# A helical minibinder against a PemK-like protein

The target is a PemK-like protein from Pseudomonadota, possibly a single domain of the full protein. The site of interest lies where a short strand leads into a helix, with loops alongside, and it mixes exposed hydrophobic side chains with charges of both signs.

Target sequence: MAITFTPNVGELIECDFGEFLTPPPNPIFDGIISPEIIKKRLVVVLNGRLPNECVLVVPISSSGNPNAVTRGFHVHLPTKLITVTKFYDRRDRWAIADCMTHVSKKRLFPIWNGPTLVKDYLPREVVTAIQKAAIKSLSASALLAPDVVAAPPKSTAK

Starting minibinder, 79 residues: GEEELLEEIRGLNAREFLEFAREQEEAGTSFRMVRIYQALIDRAKELDFSGLSDKEKENVDKYVVRYEKDREYWLEEQQ

Predicted structure:
Amino acid sequence: MAITFTPNVGELIECDFGEFLTPPPNPIFDGIISPEIIKKRLVVVLNGRLPNECVLVVPISSSGNPNAVTRGFHVHLPTKLITVTKFYDRRDRWAIADCMTHVSKKRLFPIWNGPTLVKDYLPREVVTAIQKAAIKSLSASALLAPDVVAAPPKSTAK
Amino acid sequence: GEEELLEEIRGLNAREFLEFAREQEEAGTSFRMVRIYQALIDRAKELDFSGLSDKEKENVDKYVVRYEKDREYWLEEQQ
Repeated sequence: MAITFTPNVGELIECDFGEFLTPPPNPIFDGIISPEIIKKRLVVVLNGRLPNECVLVVPISSSGNPNAVTRGFHVHLPTKLITVTKFYDRRDRWAIADCMTHVSKKRLFPIWNGPTLVKDYLPREVVTAIQKAAIKSLSASALLAPDVVAAPPKSTAK
Repeated sequence: GEEELLEEIRGLNAREFLEFAREQEEAGTSFRMVRIYQALIDRAKELDFSGLSDKEKENVDKYVVRYEKDREYWLEEQQ
């Protein structure tokens, strides 16, 4: 029941990152190894149109890391930004942009609230903050626009 | 400026609205202004999209949902 559609930028979707193997494989690099991301969790889509039918995603965690937030690698998501469902309750969450990765669409699943398909998106400004956190995690802050916080109040639309 | 953009939005036909929305998504545009998002939502309610394909209509609906999220975000930031 993985998705068959192309997810949009800023869309929230469920991703199954899998689990560590027990015992660890030999060679050690087969599969997912600690501390790589694991578990089924929400992700935000940054690019649904990669050439190889993969999707570029940023995982969302319910565990805060103050150091990562201070360094600009994680973006706090207030509880109001994500639709509450049976499996994703009301709590603070963080986009962990330094864990940005590609995944197969086979790992991506629709979000359900009972029988109802949930189509949820982050606001564009929040998606932009996540994208900038990803750029910072590349050691590439110099590539960012000079004044994101003080961007012109009347931002140009095209 | 803001008034020129509002006038542009209010003049969009259905095809132009879809193209405008797609271009803004691709550019990663944040308008940062409740009035702009409201104008987009209002224009979408006025337009007849029956001439678009089913996929294109679905995309319009997705863009409008995003604009509603953006409007709500900026309303709260102004408080």

On the target, Lys119 and Asp120 lie in the strand, Tyr121 and Pro123 in the connecting loop, and Arg124, Glu125, Val126 and Thr128 in the helix. Flanking loops contribute Asn8, Val9, Lys80, Leu81 and Thr83.

All structures and outcomes here are computed, and none is measured. Each variant is made from, and compared with, the best design so far, called the working design. The starting binder has no reliable placement on the target.

## Helix 4 and the loop after helix 2

The first variant, K62Y with D70Y, puts tyrosines in place of two charged residues of the binder's helix 4, neither of which has an assignable partner. With these mutations, binding is expected to decrease. The binder still cannot be placed reliably, so contacts offer no explanation, and the starting design stays.

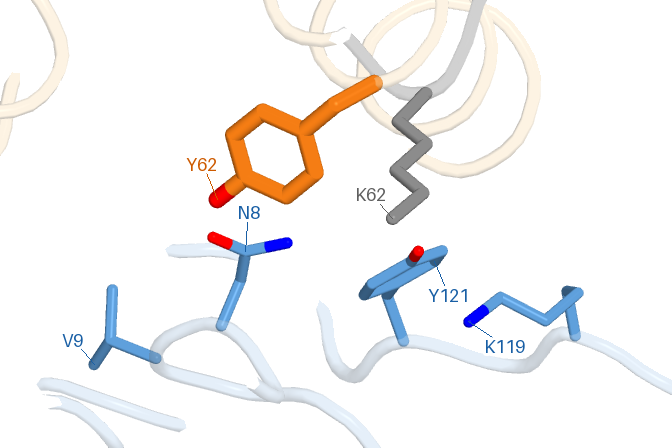
K62Y near target Asn8, Val9, Lys119 and Tyr121, with the old side chain in gray, the new one in orange and target residues in blue. Each close-up shows one of several predicted models, with close polar atoms joined by dashes; some don't hold up in repeat predictions, and the text doesn't count them.

S30D and K62D add acids to the loop after helix 2 and to helix 4, again where there are no defined contacts. The predicted association improves greatly, and this becomes the working design. The binder now docks, with Asp62 forming a salt bridge to target Lys119, and Asp30 lying against target Arg124 and Glu125, close to the latter's like charge. Removing a lysine that would repel Lys119 is a plausible cause, although this variant cannot separate the mutations.

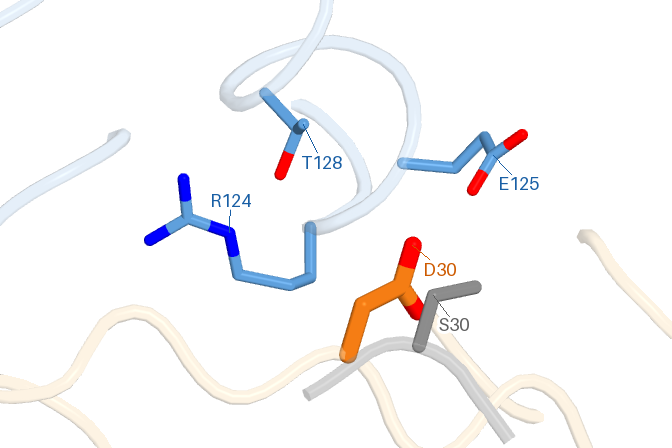
S30D beside target Arg124, Glu125 and Thr128.

R66Y replaces a helix 4 arginine that lies across target Val9 and Tyr121 and hydrogen-bonds to the Val9 backbone. It is predicted to be highly detrimental to binding and is dropped. The binder loses its defined position, perhaps because a broad, rigid ring cannot follow the path of a slender, flexible chain.

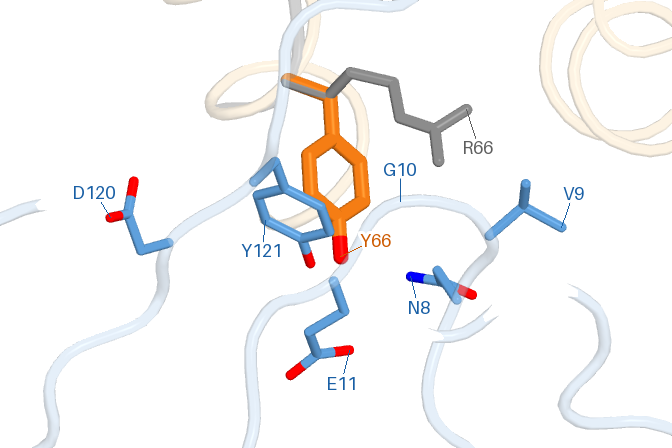
R66Y laid onto the earlier design's pose, near target Asn8, Val9 and Tyr121.

## Helix 2 and the length of helix 4

E25N and K69N shorten two side chains. Glu25, in helix 2, contacts target Asn8 and Val9 and bonds to the Val9 backbone, while Lys69, in helix 4, pairs with target Asp120 and bonds to the backbone of target Leu81. Modelled binding worsens sharply, and neither mutation is kept. The binder shifts, with Asn25 only grazing target Val9 and Asn69 only grazing target Tyr121. Asparagine probably lacks the reach for either role, and at 69 it also lacks the charge.

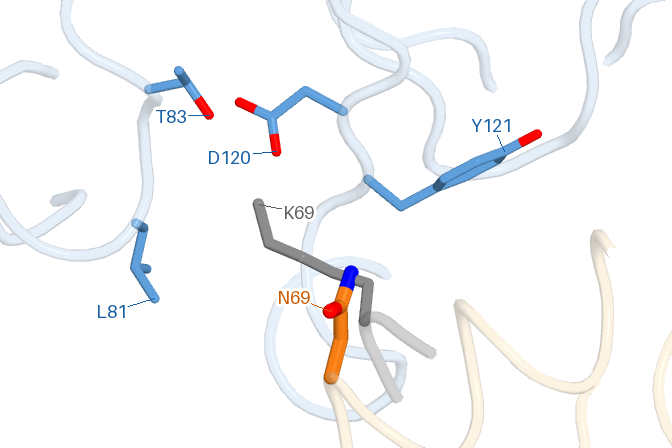
K69N with target Leu81, Thr83, Asp120 and Tyr121.

E25H changes that same glutamate, and V65L enlarges a helix 4 valine resting on target Tyr121. Binding is expected to increase, and both mutations enter the working design. Leu65 reaches target Lys119 as well as Tyr121, and binder Asp62 gains hydrogen bonds to target Asn8 and Tyr121. His25 has no persistent partner, and binder Arg66 and Lys69 lose their bonds to the target backbone. A closer fit around Tyr121 may outweigh those losses, though either mutation could be responsible.

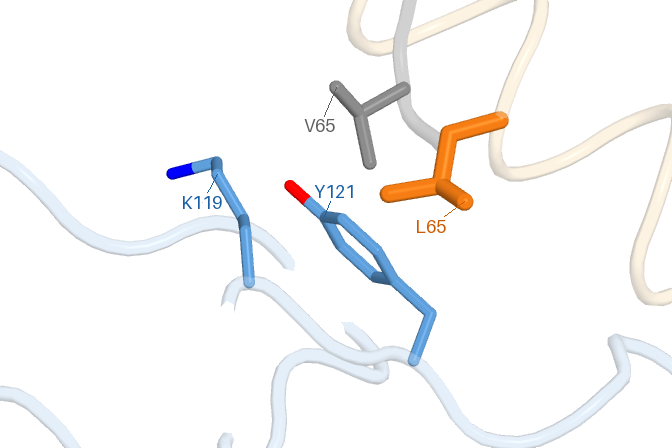
V65L beside target Lys119 and Tyr121.

N59E and E77K alter residues toward opposite ends of helix 4, neither in regular contact with the target. The predicted association seems to hold, and the working design is unchanged. Glu59 stays free, while Lys77 forms a salt bridge with target Glu125 in a shifted pose. An exposed ion pair may gain little, since water already solvates its charges well.

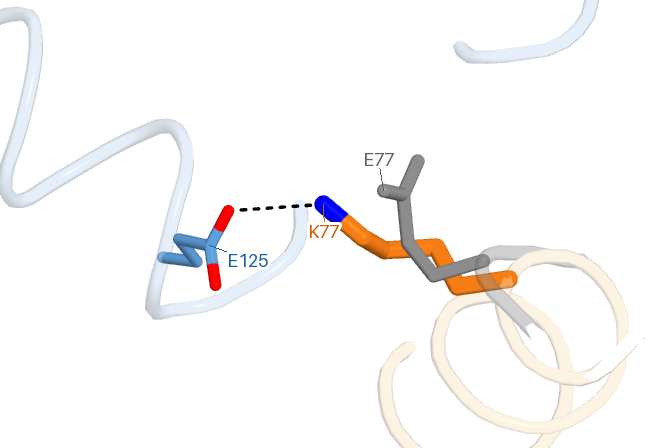
E77K and target Glu125.

## The loop and the middle of helix 4

D30S removes the loop acid beside target Arg124 and Glu125, and K69R replaces the lysine paired with target Asp120. Together they are predicted to be very harmful to binding, and the variant is set aside. The binder relocates, with Ser30 hydrogen-bonding to target Asp16 and Arg69 lying on target Trp112. Arginine keeps the charge, but its broad guanidinium group may not fit where the lysine's amine sits.

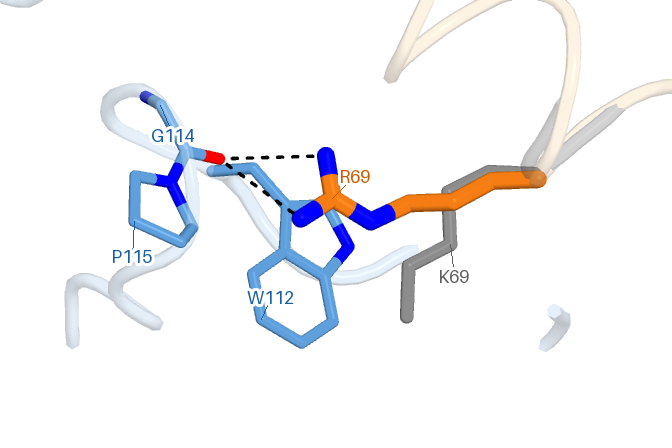
K69R near target Trp112, Gly114 and Pro115, with the old binder laid onto the new pose.

The next variant combines D30S with E26D in helix 2 and M33S in the loop. Of the old residues, only Asp30 consistently touches the target. Computed binding improves, and all three mutations are carried forward. Ser30 hydrogen-bonds to target Glu125, while Asp26 and Ser33 make no lasting contact. Trading charge repulsion for a hydrogen bond is the most visible explanation, though the other mutations could act indirectly. The result also casts suspicion on K69R in the preceding variant.

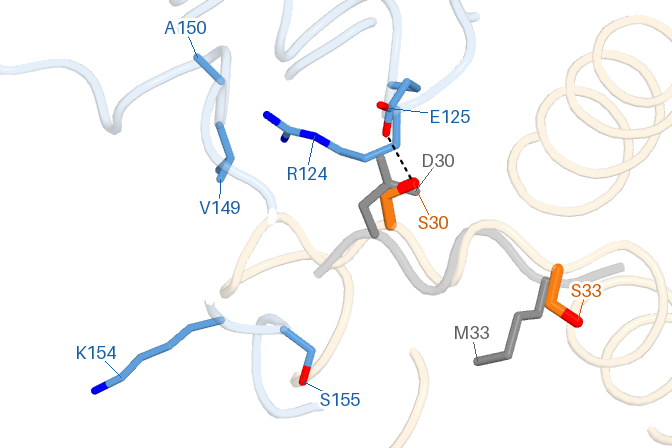
D30S and M33S with target Arg124, Glu125, Val149, Ala150, Lys154 and Ser155.

T29R changes a loop threonine that brushes target Arg124, and D62Y replaces the aspartate hydrogen-bonded to target Asn8 and Tyr121. Binding is expected to fall steeply, so the working design stands. Arg29 still only skims target Arg124, while Tyr62 lies against Asn8 and Tyr121 and bonds to the backbone of target Val9. These contacts apparently cannot make up for losing a compact acid near target Lys119, adding a positive charge near Arg124, or both.

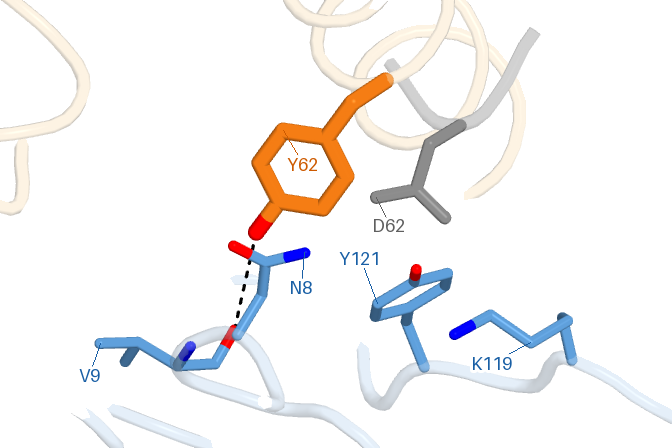
D62Y among target Asn8, Val9, Lys119 and Tyr121.

## Helix 4 across target Tyr121 and Pro123

L65P, R66Q and E76M all fall in helix 4. Leu65 rests on target Lys119 and Tyr121, Arg66 on target Asn8 and Tyr121, and Glu76 pairs with target Lys80. The modelled association deteriorates badly, and none is retained. Pro65 hardly reaches Tyr121, Gln66 keeps Tyr121 but loses Asn8, and Met76 touches Lys80 without an ion pair. Proline probably also distorts the helix, as it has no backbone NH to donate, but the blame cannot be divided.

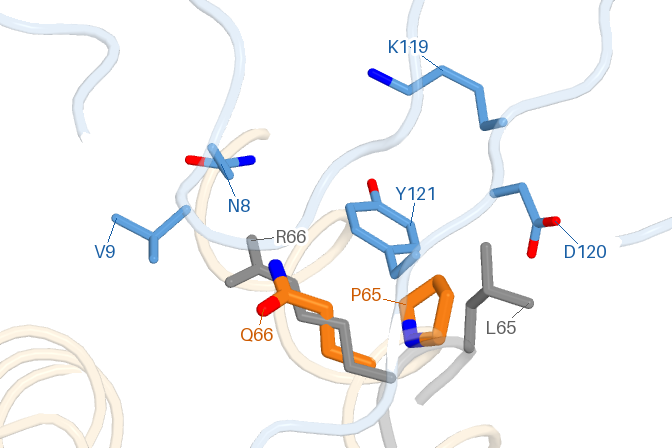
R66Q and L65P near target Asn8, Val9, Lys119 and Tyr121.

K69N shortens the lysine that engages target Leu81 and Asp120, and Y73W enlarges a helix 4 ring seated on target Pro123, Glu125 and Val126. The pair is predicted to be severely detrimental to binding and is discarded. No dependable docking remains. The loss of the lysine's polar contacts may be enough, and the indole may also be too large for the tyrosine's seat.

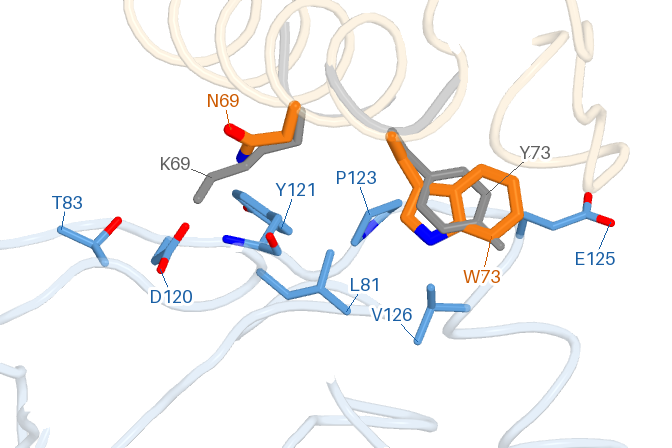
Y73W and K69N laid onto the earlier design's pose, with target Leu81, Asp120, Pro123, Glu125 and Val126.

R66M, on its own, replaces the arginine lying against target Asn8 and Tyr121. Predicted binding improves, and Met66 joins the working design. It keeps the same neighbors, while binder His25 now meets target Val9 and bonds through its backbone to target Arg124. Binder Asp62 gives up its hydrogen bond to Tyr121. Taken with R66Y, this suggests that the position suits a flexible, unbranched hydrophobic chain, which methionine supplies without the cost of partly burying a charge.

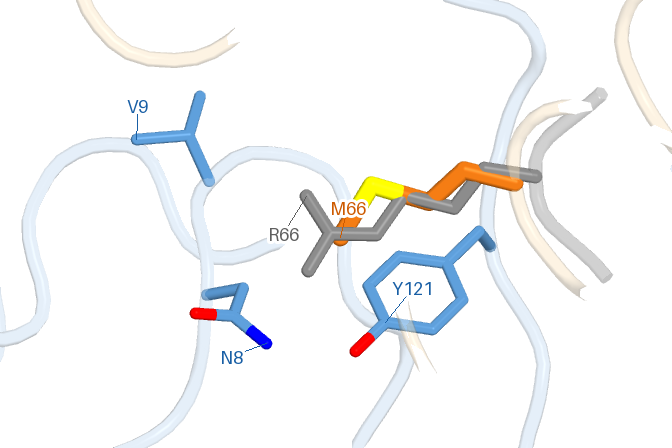
R66M with target Asn8, Val9 and Tyr121.

H25E and D62K restore two starting residues. His25 touches target Val9 and Arg124, and Asp62 engages target Asn8 and Tyr121 while pairing with Lys119. Binding is expected to drop far below that of the working design, which stays. In a shifted pose, Glu25 makes hydrogen bonds to target Asn8 and Val9, and Lys62 turns to the backbone of target Thr6. Since position 25 remains well connected, the charge reversal near Lys119 is the likelier cause.

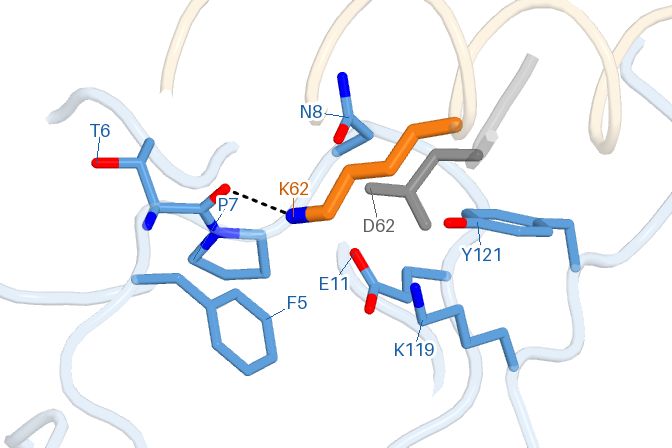
D62K near target Thr6, Asn8, Lys119 and Tyr121.

L65R changes the leucine over target Lys119 and Tyr121, and D70A trims a helix 4 aspartate bonded to the backbone of target Arg124. The computed association weakens greatly, and the variant is dropped. The binder moves, with Arg65 keeping the leucine's neighbors and Ala70 just brushing target Pro123. A positive charge beside Lys119 is probably unwelcome, and alanine cannot accept a hydrogen bond from the exposed backbone at the start of the target helix.

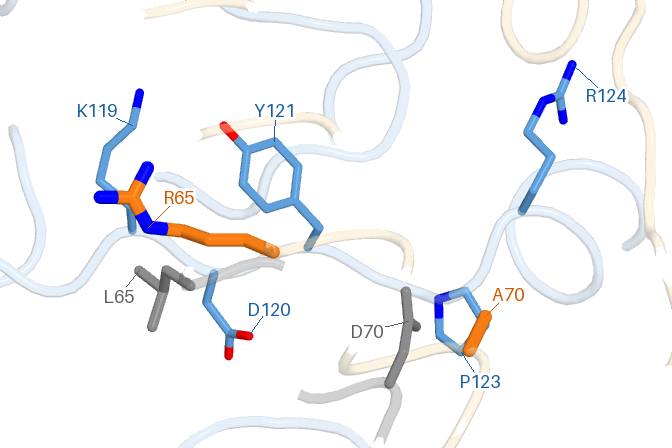
L65R and D70A with target Lys119, Tyr121, Pro123 and Arg124.

## Around target Arg124 and Glu125

H25F replaces the histidine beside target Val9 and Arg124, and S30N replaces the serine that touches Arg124 and bonds to target Glu125. These mutations are predicted to be strongly detrimental to binding and are not kept. Phe25 contacts target Asn8 and Val9, and Asn30 preserves the serine's interactions. The backbone bond from position 25 to Arg124 disappears, as does the bond from binder Lys69 to target Leu81, but this only partly explains so large an effect.

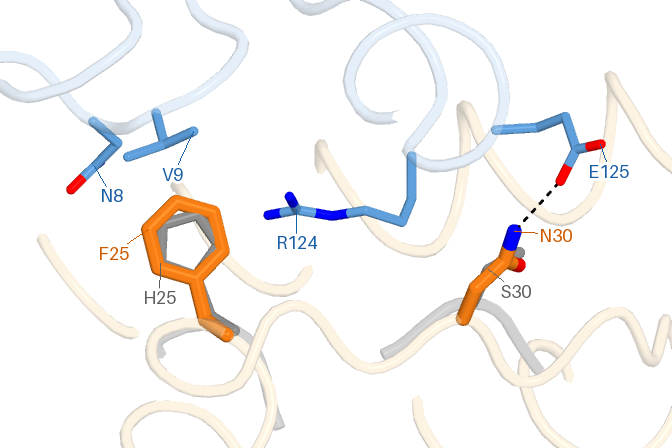
H25F and S30N with target Asn8, Val9, Arg124 and Glu125.

G28D adds a side chain to a loop glycine that lightly touches target Arg124 and Thr128. Modelled binding worsens, so glycine stays. Asp28 does form a salt bridge with Arg124, but the binder shifts, its His25 loses the backbone bond to that arginine, and its Asp62 approaches the like charge of target Glu11. The new ion pair seems to cost more elsewhere than it gains locally.

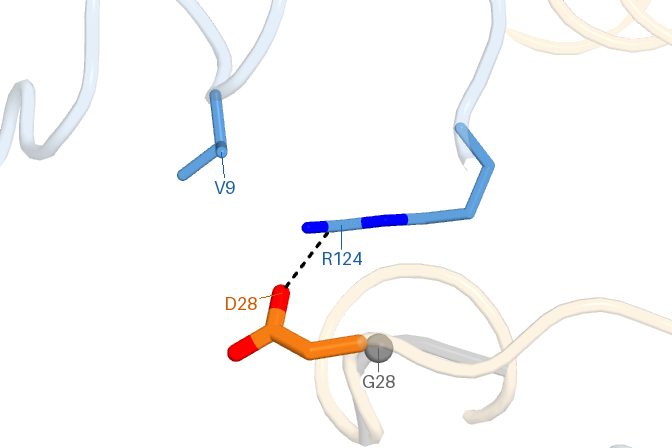
G28D near target Val9 and Arg124, with the old binder laid onto the new pose.

T29I, K69V and Y73F make three positions more hydrophobic. Thr29 skims target Arg124, Lys69 engages target Leu81, Asp120 and Tyr121, and Tyr73 covers target Pro123, Glu125 and Val126. Binding is expected to decrease greatly, and the working design is retained. The binder moves to another patch, with Ile29 near target Arg71 and Phe73 against target Ser63, Gly64, Asn65 and His74. Losing Lys69 may release it from the site, although the other mutations could contribute.

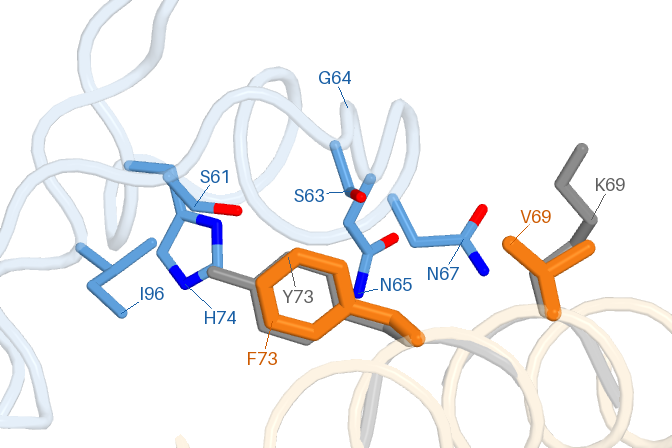
Y73F and K69V near target Ser63, Gly64, Asn65 and His74, with the old binder laid onto the new pose.

R32M removes a loop arginine paired with target Glu125, and Y73E puts an acid in place of the ring over target Pro123, Glu125 and Val126. The predicted association deteriorates sharply, and the variant is rejected. The binder no longer settles into a trustworthy position. Both mutations plausibly work against Glu125, one removing its countercharge and the other bringing a like charge at the expense of aromatic packing.

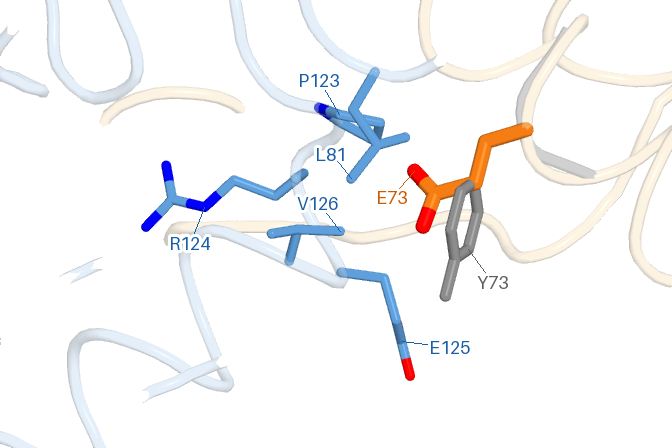
Y73E laid onto the earlier design's pose, with target Pro123, Glu125 and Val126.

## The whole interface

The best design overall carries E25H, E26D, M33S, K62D, V65L and R66M, with position 30 back at serine. It is predicted to bind far better than the start, through a well-defined interface.

Final sequence: GEEELLEEIRGLNAREFLEFAREQHDAGTSFRSVRIYQALIDRAKELDFSGLSDKEKENVDDYVLMYEKDREYWLEEQQ

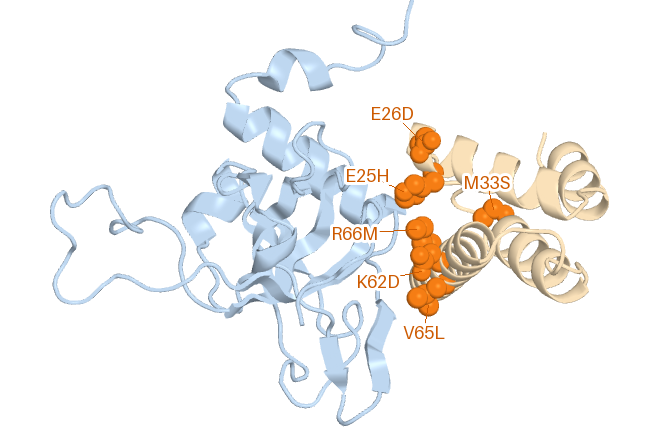
The final complex, with the target in pale blue, the binder in pale orange and side chains that differ from the start as orange spheres.

The predictions favor a helix 4 that covers the target's exposed hydrophobic residues. Leu65 and Met66 place flexible aliphatic chains against target Tyr121, while Tyr73 lies over target Pro123 and Val126, with binder Trp74 alongside on target Glu125. Matching polar groups surround this patch: a small acid at 62 for target Lys119 and Asn8, lysine at 69 for target Asp120 and the Leu81 backbone, aspartate at 70 for the target's Arg124 backbone, and glutamate at 76 for target Lys80.

In helix 2 and the loop, they favor His25 against target Val9, glycine at 28, and Ser30 and Arg32 as partners for target Glu125. Only positions 28 and 66 are tested alone, so the other preferences are inferred from combined mutations and modelled contacts.

The changes to avoid, on these predictions, are positive charge near target Lys119, added acid near target Glu125, tyrosine at 62 or 66, and proline within helix 4. Every variant that replaces binder Lys69 or Tyr73 fares far worse, even when the substitution looks conservative. An extra salt bridge at the rim brings no predicted gain in the cases tried, so preserving the fit around target Tyr121 and Pro123 comes first.